# Fitting a minibinder to an Hpt domain

The starting design is a 78-residue helical minibinder, and its target is an Hpt domain-containing protein from unclassified Betaproteobacteria. The binder's second helix lies along a hydrophobic surface rimmed with charges, while its third helix docks alongside. Every structure and outcome here comes from computation, with nothing measured at the bench.

Target: MKSFATVVASEMTRMPPARPHTYNDFDLAAVRDVIGERPDVLLELVMLANKVGGEQMAEVNASAAARDLARLRFAAHNLRNTLTFLHATKAMAVAERVESLATHHEYVIPSELLMQLNVAFEDVLADLSYFFQFES

Starting design: MKTKLSELIDLIREIFRKNGISEDQFRLFLLVFRAYVERKGNKKNIPRQLFDFFFDFYSGEYDFSDIKKLKKIVKEAE

In silico complex, binder last:
């Protein structure tokens, strides 16, 4: 039995090629396949994901700064879930690595990994900014 | 209206709130679930599908009693 996230990811790989803009990580075509031809729903989903994702990234950074591994694990998990709704598989993978390390109770999360997550998330935000400007 | 689906939604909302999950994140969770069910999912046994969707996103071993309450509501709706 496959999880919801696995089912959504596999449907993404079956979609026909999308028209010309190439997003960094946000998979607009895969999201449209899940929700259908519903522009109002798509806009609401992306707006919520943008707001929620930003708050979650801030919580990851705050919990890492506080060296609070349980808090960090939870924040990274939540961010990964939000990225799943955007089919942002590159950022998801980095968030999963942060969650995994925080679960093993390491004393310090590598600053390089946190930087990698922040960069990956900024790429997603740039994608959403393009979406709001040109495709909403 | 006090349907079993409504009770399940309310309990999931409370579980999210207790675990520090924001109201906007809960709304996003429900939005995705509704969109999925309407397009890809089975329109029967919606309480069960909501529980399964919640379980994919539930991150913990936190309140076992909350999980028991969810399962009871799902069983009563079947």
């Amino acid at each position: 039995m496959k999880s919801f996230a696995t089912v959504v990811a596999s449907e993404m790989t079956r979609m026909p090629p999308a028209r010309p803009h190439t997003y960094n990580d946000f998979d607009l075509a895969a999201v449209r396949d899940v929700i259908g031809e519903r522009p109002d729903v798509l806009l609401e989903l992306v707006m919520l994901a943008n707001k929620v994702g930003g708050e979650q990234m801030a919580e990851v950074n705050a919990s890492a700064a506080a060296r609070d591994l349980a808090r960090l694990r939870f924040a990274a998990h939540n961010l990964r879930n939000t990225l799943t709704f955007l089919h942002a598989t590159k950022a998801m993978a980095v968030a999963e690595r942060v969650e995994s390390l925080a679960t093993h109770h390491e004393y310090v999360i590598p600053s390089e990994l946190l930087m990698q997550l922040n960069v990956a998330f900024e790429d997603v935000l740039a994608d959403l900014s393009y979406f709001f400007q040109f495709e909403s | 209206m006090k349907t079993k689906l409504s009770e399940l939604i309310d309990l999931i909302r409370e579980i999210f709130r207790k675990n520090g999950i924001s109201e906007d994140q809960f709304r996003l969770f429900l939005l995705v679930f509704r969109a999925y069910v309407e397009r890809k999912g089975n329109k029967k046994n919606i309480p069960r599908q909501l529980f399964d969707f919640f379980f994919d996103f539930y991150s913990g071993e936190y309140d076992f009693s909350d999980i028991k309450k969810l399962k009871k509501i799902v069983k009563e709706a079947e």

In the middle, binder Leu28, Leu31 and Val32 cover a patch built around target Leu45, Leu48 and Phe85. Binder Phe53 and Phe57 also reach target Phe85, and at one edge binder Arg39 pairs with target Asp33.

Each round alters the working design, the best one so far, and changes are kept only if it improves. Residues belong to the binder unless marked as the target's.

## The second helix and its neighbours

Problem 1: Phe29 goes to Met, Leu31 to Asn, Arg39 to Lys and Tyr62 to Ser. Leu31 rests on target Glu44 and Leu45, Arg39 lies along target Asp33 to Gly36, and the aromatics only graze the surface. Does this help or hurt?

Solution: It hurts predicted binding badly. Met29 settles on target Phe85, but Asn31 hardly makes contact and Lys39 lacks the salt bridge to target Asp33. Either loss could contribute.

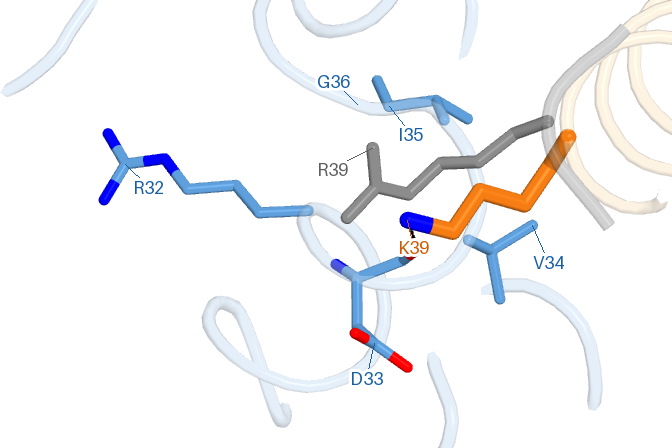
Arg39 to Lys beside target Asp33 and Val34, with the old side chain gray, the new one orange and target residues blue. These views use one predicted model apiece and draw its polar contacts as dashes; the text counts only contacts that most of the models share.

Problem 2: Ala35 goes to Gly, Arg39 to Met, Phe53 to Thr and Ser59 to Thr. Ala35 touches target Ile35, near the Arg39 salt bridge, and Phe53 meets target Phe4 and Phe85. Does this reduce binding?

Solution: Yes, modelled binding falls. Met39 still lies against the target but loses arginine's polar bonds, while Gly35 and Thr53 give up packing. The cost is plausibly shared.

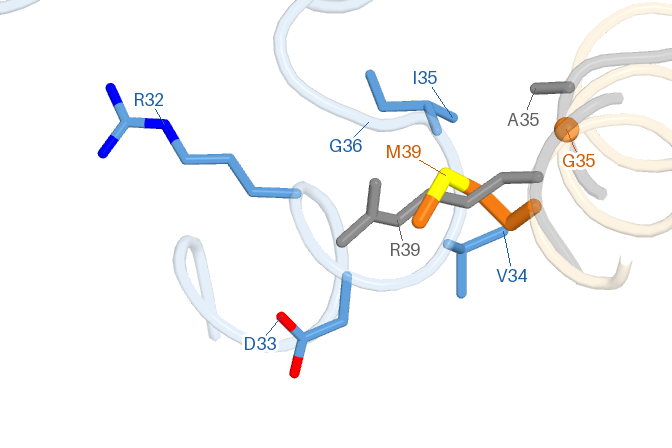
Arg39 to Met and Ala35 to Gly near target Asp33, Val34 and Ile35.

## The third helix and nearby loops

Problem 3: Ile21, against target Phe74, goes to Phe, and Phe57, against target Asn81 and Phe85, goes to Asp. What is the effect?

Solution: Unfavourable: predicted binding suffers. Phe21 adds contact with target Asn78, but Asp57 offers only a backbone hydrogen bond to target Asn81. A small charged group probably covers target Phe85 poorly.

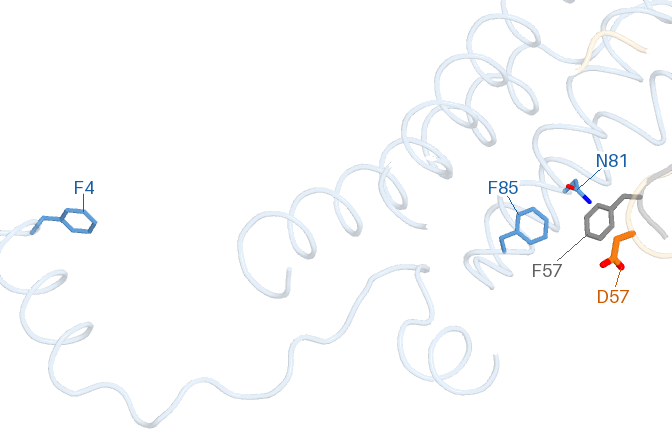
Phe57 to Asp near target Asn81 and Phe85.

Problem 4: Gly60 sits in a loop with no lasting target contact. Does Gly60 to Pro help or hurt?

Solution: It helps in the prediction, and Pro60 joins the working design. Proline makes no steady contact either, so contacts do not explain the gain. Its ring restricts the backbone and may steady the loop.

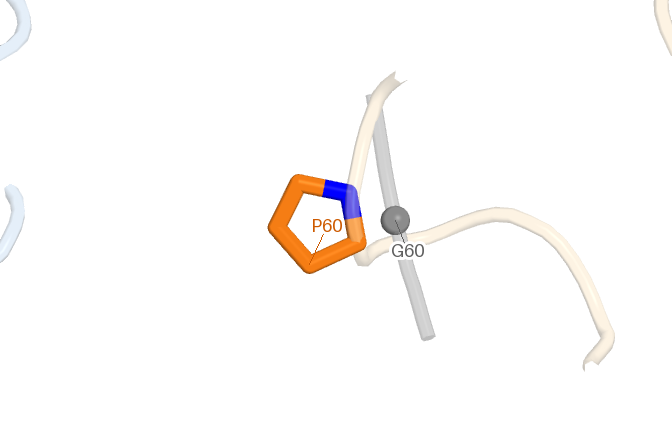
Gly60 to Pro, with no target residue near enough to draw.

Problem 5: Phe57 now lies against target Asn81, Thr84 and Phe85. Does Phe57 to Ile reduce binding?

Solution: Yes, computed binding drops. Ile57 keeps target Asn81 and Phe85 but misses Thr84, suggesting that the ring's reach matters as well as its hydrophobicity.

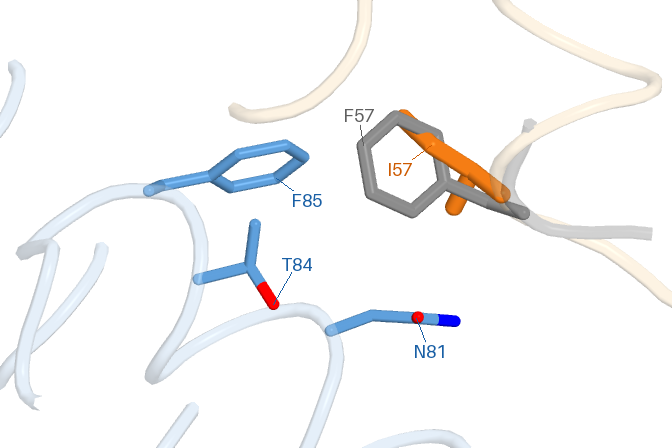
Phe57 to Ile beside target Asn81, Thr84 and Phe85.

Problem 6: Glu61 goes to Asp and Tyr62 to Arg. Both old residues touch target Phe74, and Glu61 forms a salt bridge with target Arg73. How does binding respond?

Solution: Unfavourably, by prediction. Arg62 stays on target Phe74, but the shorter Asp61 loses the bridge and sits near target Glu99, where like charges may repel.

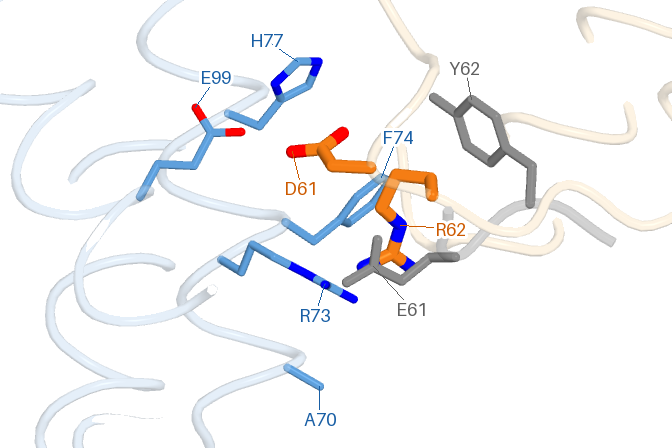
Glu61 to Asp and Tyr62 to Arg near target Arg73, Phe74 and Glu99, with the old binder overlaid on the new pose.

Problem 7: Ile21, on target Phe74, goes to Gln, and Arg34, which has no stable partner on the target, goes to Leu. Help or hurt?

Solution: The pair helps modelled binding, and both are carried forward. Gln21 stays on target Phe74, and both it and Gln25 gain hydrogen bonds to target Asn78. Those bonds may explain the gain, though Leu34, still out of contact, could act indirectly.

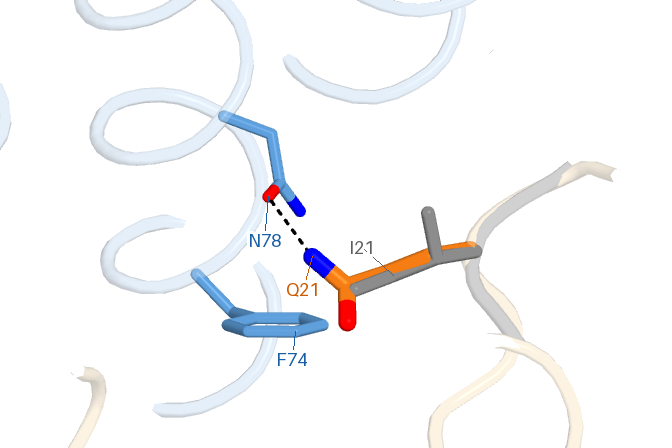
Ile21 to Gln beside target Phe74 and Asn78, with the old binder overlaid on the new pose.

## The hydrophobic centre and its charged rim

Problem 8: Leu28 goes to Ala, Arg39 to Val, and Phe53 and Tyr62 both to Trp. Leu28 nestles among target Leu45, Leu48, Ala49 and Phe85, while the others meet target Asp33, Phe85 and Phe74 respectively. Does this reduce binding?

Solution: Yes, the predicted loss is large. Ala28 no longer reaches target Leu45 or Ala49, Val39 and Trp53 only skim the surface, and Trp62 shifts to target His77. An underfilled centre and a missing salt bridge are likely contributors.

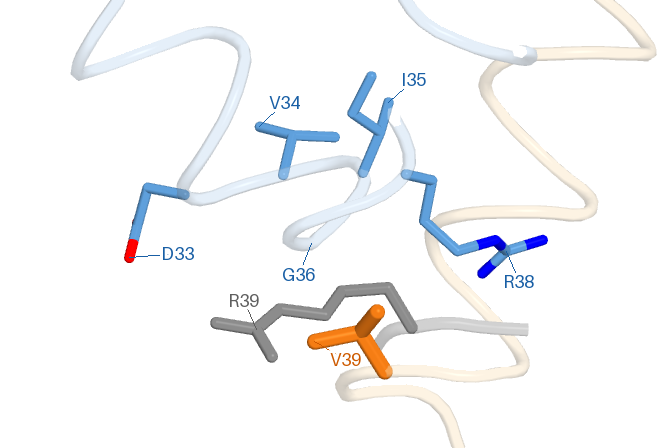
Arg39 to Val near target Asp33, Ile35 and Arg38.

Problem 9: Leu31 rests on target Val41, Glu44 and Leu45. What is the effect of Leu31 to Val?

Solution: Neutral: predicted binding is about the same, and the working design keeps leucine. Val31 only brushes the target, so snug packing here seems dispensable.

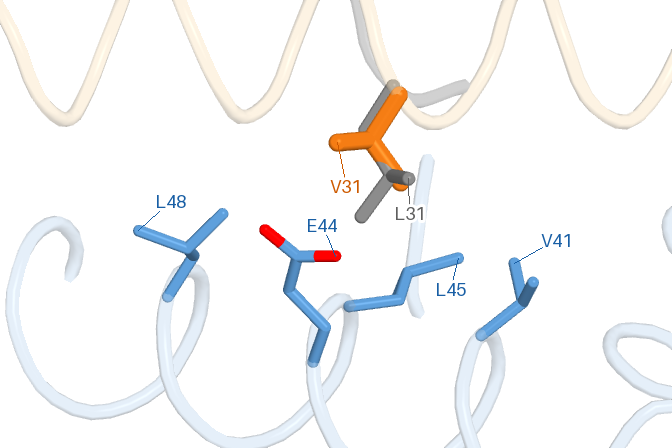
Leu31 to Val beside target Val41, Glu44 and Leu45.

Problem 10: Against that same patch, does Leu31 to Gln help or hurt?

Solution: It hurts computed binding severely. Gln31 touches only target Leu45, and Leu28 loses its own contact with that residue. Since the smaller valine is tolerated, polarity is the likelier trouble: an amide sheds water here without gaining a hydrogen bond to the target.

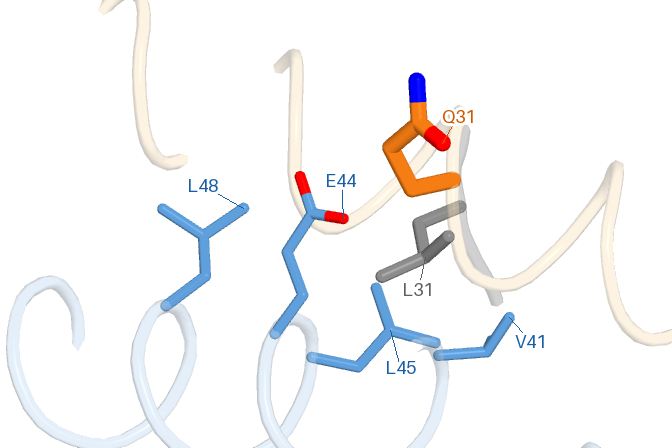
Leu31 to Gln beside target Val41, Glu44 and Leu45.

Problem 11: Arg27 goes to Phe, Arg39 to Glu, Phe53 to Pro and Asp56 to Asn. The arginines pair with target Glu44 and Asp33, Phe53 touches target Phe85, and Asp56 has no steady partner. Does this reduce binding?

Solution: Yes, sharply in the model. Those pairings vanish, although Glu39 finds target Arg38 instead. Pro53 loses contact and may also distort the third helix.

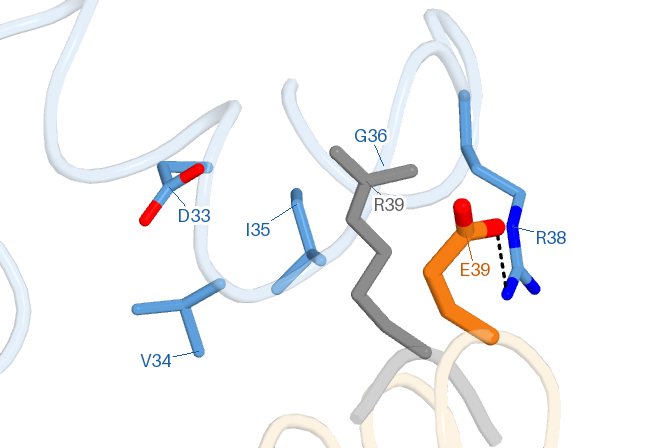
Arg39 to Glu near target Asp33 and Arg38.

Problem 12: Glu38 goes to Asp, Asp56 to Glu, Tyr58 to His and Glu61 to Lys. Glu38 leans on target Arg38, Tyr58 has a backbone hydrogen bond to target His77, and Glu61 pairs with target Arg73. What is the effect?

Solution: Strongly unfavourable for predicted binding. Asp38 gains a salt bridge, but Lys61 loses one, and positions 57 and 58 lose their backbone bonds to target His77. Reversing the charge near target Arg73 may unsettle this edge.

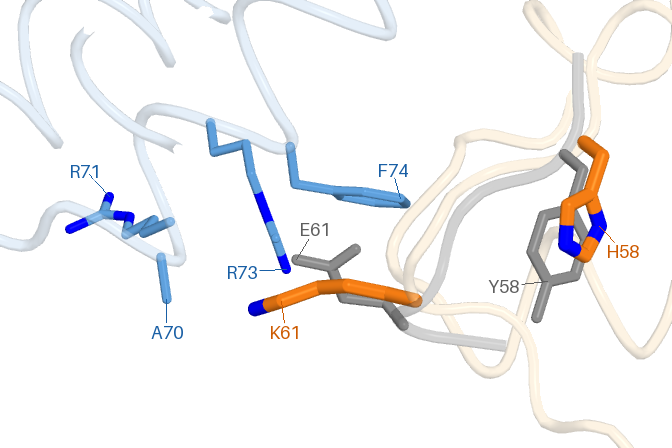
Glu61 to Lys and Tyr58 to His near target Arg73 and Phe74.

Problem 13: Arg27 goes to Lys, Leu28 to Arg, Ala35 to Met and Phe57 to Asn. The old residues touch target Glu44, Leu45, Ile35 and Phe85 respectively, among others. Does this help or hurt?

Solution: It hurts the prediction greatly. The binder cannot be placed reliably, so its new contacts are unknown. Putting a charge in the hydrophobic site of Leu28 is one plausible cause.

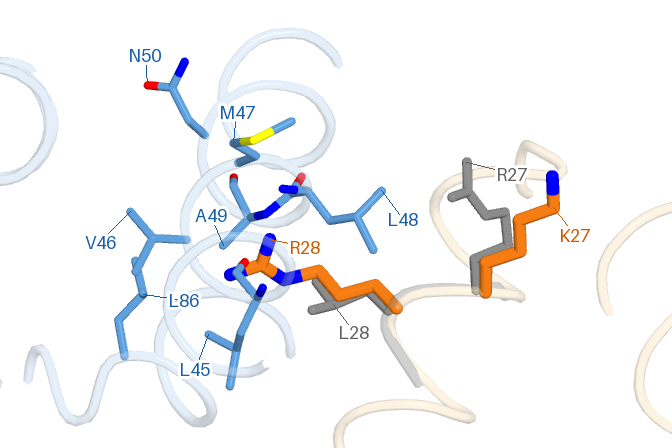
Leu28 to Arg and Arg27 to Lys near target Leu45, Leu48 and Ala49, with the variant overlaid on the earlier pose.

Problem 14: Gln25 and Leu28 both go to Tyr. Gln25 hydrogen-bonds to target Gln56 and Asn78, and Leu28 fills the central patch. Does this reduce binding?

Solution: Yes, expected binding weakens. Tyr25 bonds to target Asn78 and Asn81 but loses Gln56, while Tyr28 adds a bond to the backbone of target Thr82. The contacts give no clear explanation, though the rings may crowd the site.

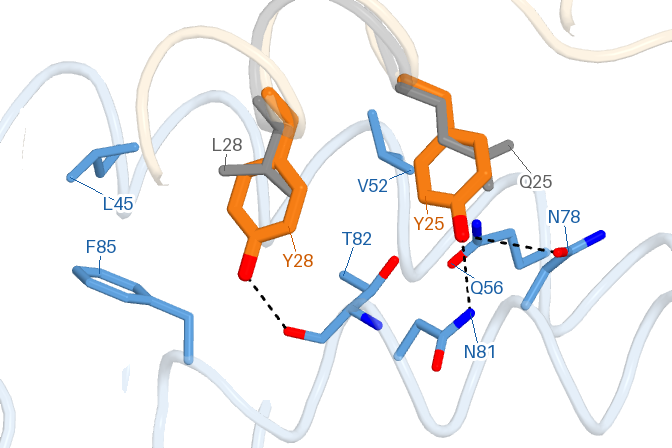
Leu28 to Tyr and Gln25 to Tyr among target Gln56, Asn78, Thr82 and Phe85.

Problem 15: Val32 sits against target Leu45 and Phe85. How does Val32 to Ala affect binding?

Solution: Very unfavourably, in the model. Ala32 keeps target Phe85, but neither it nor Leu28 now packs against target Leu45. Trimming this one side chain probably leaves a cavity at the centre.

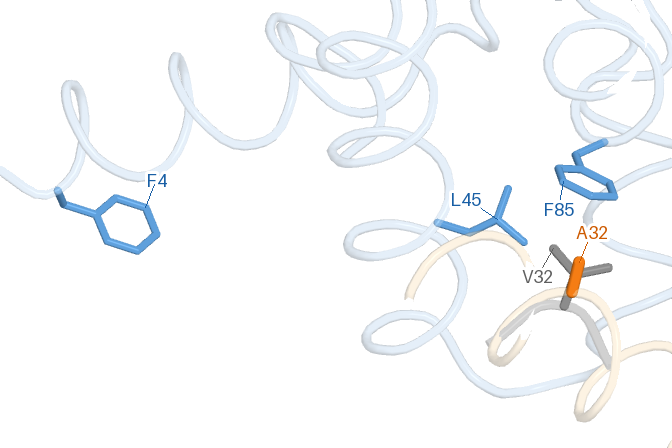
Val32 to Ala near target Leu45 and Phe85.

## Across the two contact helices

Problem 16: Phe57 to Ile returns, now with Gln21 and Leu34 in place. The ring rests on target Asn81 and Phe85. Does it help or hurt?

Solution: It hurts predicted binding again. Ile57 touches the same pair, but its backbone bond moves from target His77 to Asn81, and Gln21 slips off target Phe74. The flat ring may seat the binder better than a branched chain.

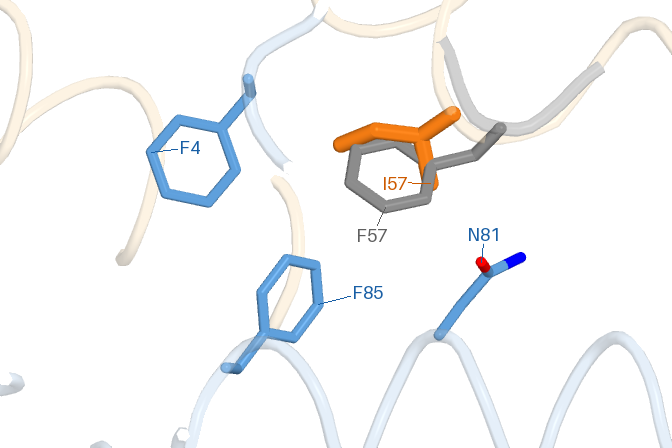
Phe57 to Ile near target Phe4, Asn81 and Phe85.

Problem 17: Leu31 goes to Phe, Glu38 to Arg, Phe57 to Asn and Tyr58 to His. Their present partners include target Leu45, Arg38, Phe85 and His77 respectively. Does this reduce binding?

Solution: Yes, computed binding falls steeply. Phe31 and His58 preserve the old contacts, but Asn57 and Phe53 both leave target Phe85, and the binder's new Arg38 approaches the target's own Arg38. Lost packing and repulsion are the likely costs.

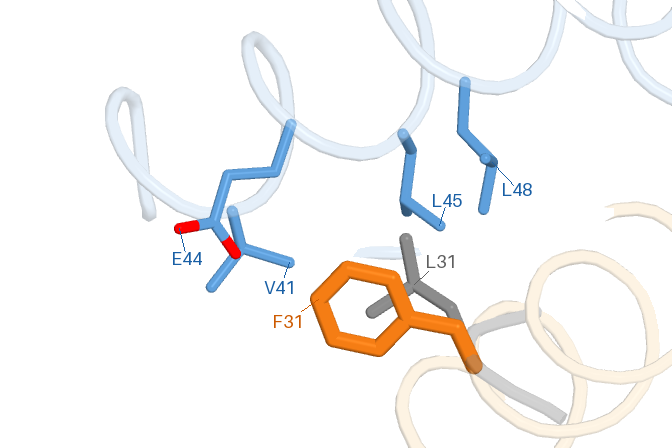
Leu31 to Phe beside target Val41, Glu44 and Leu45.

Problem 18: Leu31 goes to Val, Tyr36 to Ile, Glu61 to Val and Lys75 to Glu. The first three touch target Leu45, Val34 and Arg73 respectively, while Lys75 makes no lasting contact. What is the effect?

Solution: Favourable: predicted binding improves, and all four changes stay. Val31 and Ile36 hold similar ground, and Val61 trades a salt bridge for packing against target Arg73, Phe74 and His77. Ser22 gains a hydrogen bond to target Glu55, while those to target Asn78 disappear. Val31 alone is neutral in round 9, so the gain probably involves the others, though none is isolated.

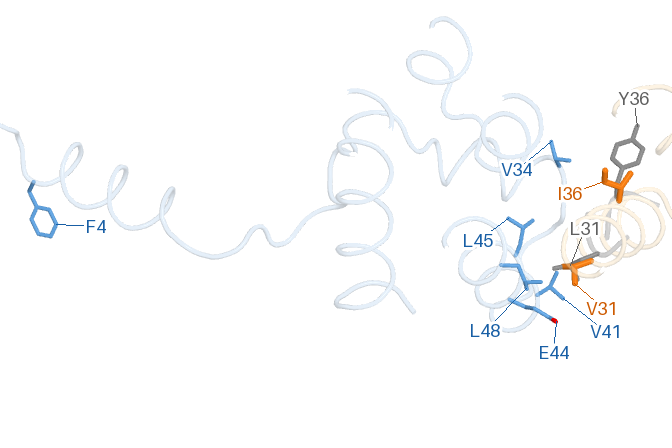
Leu31 to Val and Tyr36 to Ile near target Val34, Glu44 and Leu45.

Problem 19: Asn19 goes to Tyr, Gln25 to Val, and Arg27 and Leu28 both to Ile. Asn19 touches target Phe74, Gln25 bonds to target Gln56, and the other two lie on target Leu48. Does this help or hurt?

Solution: It hurts modelled binding heavily. Tyr19 and Ile28 keep their predecessors' partners, but Val25 loses the hydrogen bond and Ile27 scarcely reaches the target. Valine and isoleucine branch close to the backbone, so clustering them may also weaken the helix.

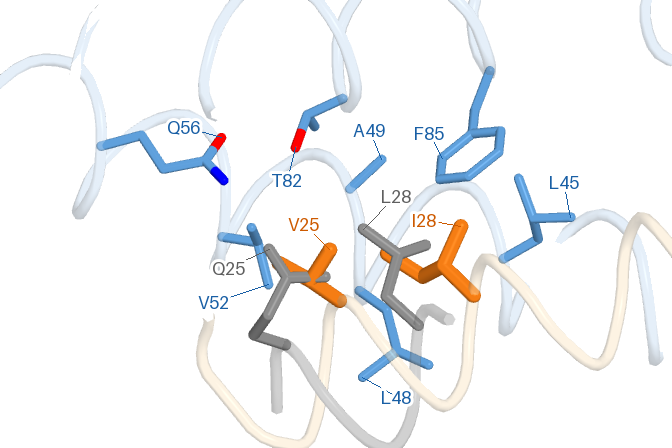
Leu28 to Ile and Gln25 to Val near target Leu48, Val52 and Gln56.

## The whole interface

The best design comes from round 18 and is predicted to bind far better than the start, in a confidently modelled pose. It carries Ile21 to Gln, Leu31 to Val, Arg34 to Leu, Tyr36 to Ile, Gly60 to Pro, Glu61 to Val and Lys75 to Glu.

Final design: MKTKLSELIDLIREIFRKNGQSEDQFRLFLVVFLAIVERKGNKKNIPRQLFDFFFDFYSPVYDFSDIKKLKKIVEEAE

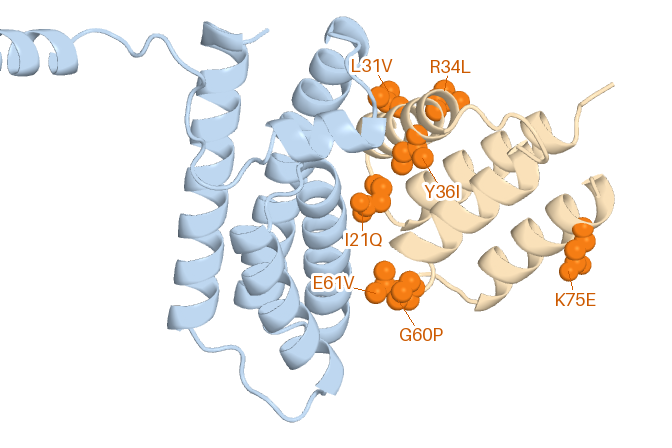
The final complex, with the target pale blue, the binder pale orange and side chains that differ from the start as orange spheres.

The predictions favor hydrophobic cover of the proper size over target Leu45, Leu48 and Phe85. Single changes give the firmest lessons: valine over alanine at 32, leucine or valine over glutamine at 31, phenylalanine over isoleucine at 57, and proline over glycine in the loop at 60.

Grouped changes suggest keeping Leu28 and Phe53 at the centre, Gln25 to bond with target Gln56, and Arg39 to reach along target Asp33 to Gly36. Beside target Arg73 and Phe74, a compact hydrophobic residue at 61 appears suitable. The things to avoid, by these predictions, are hollowing out the centre, placing polar or charged groups in it, and bringing like charges together at the rim.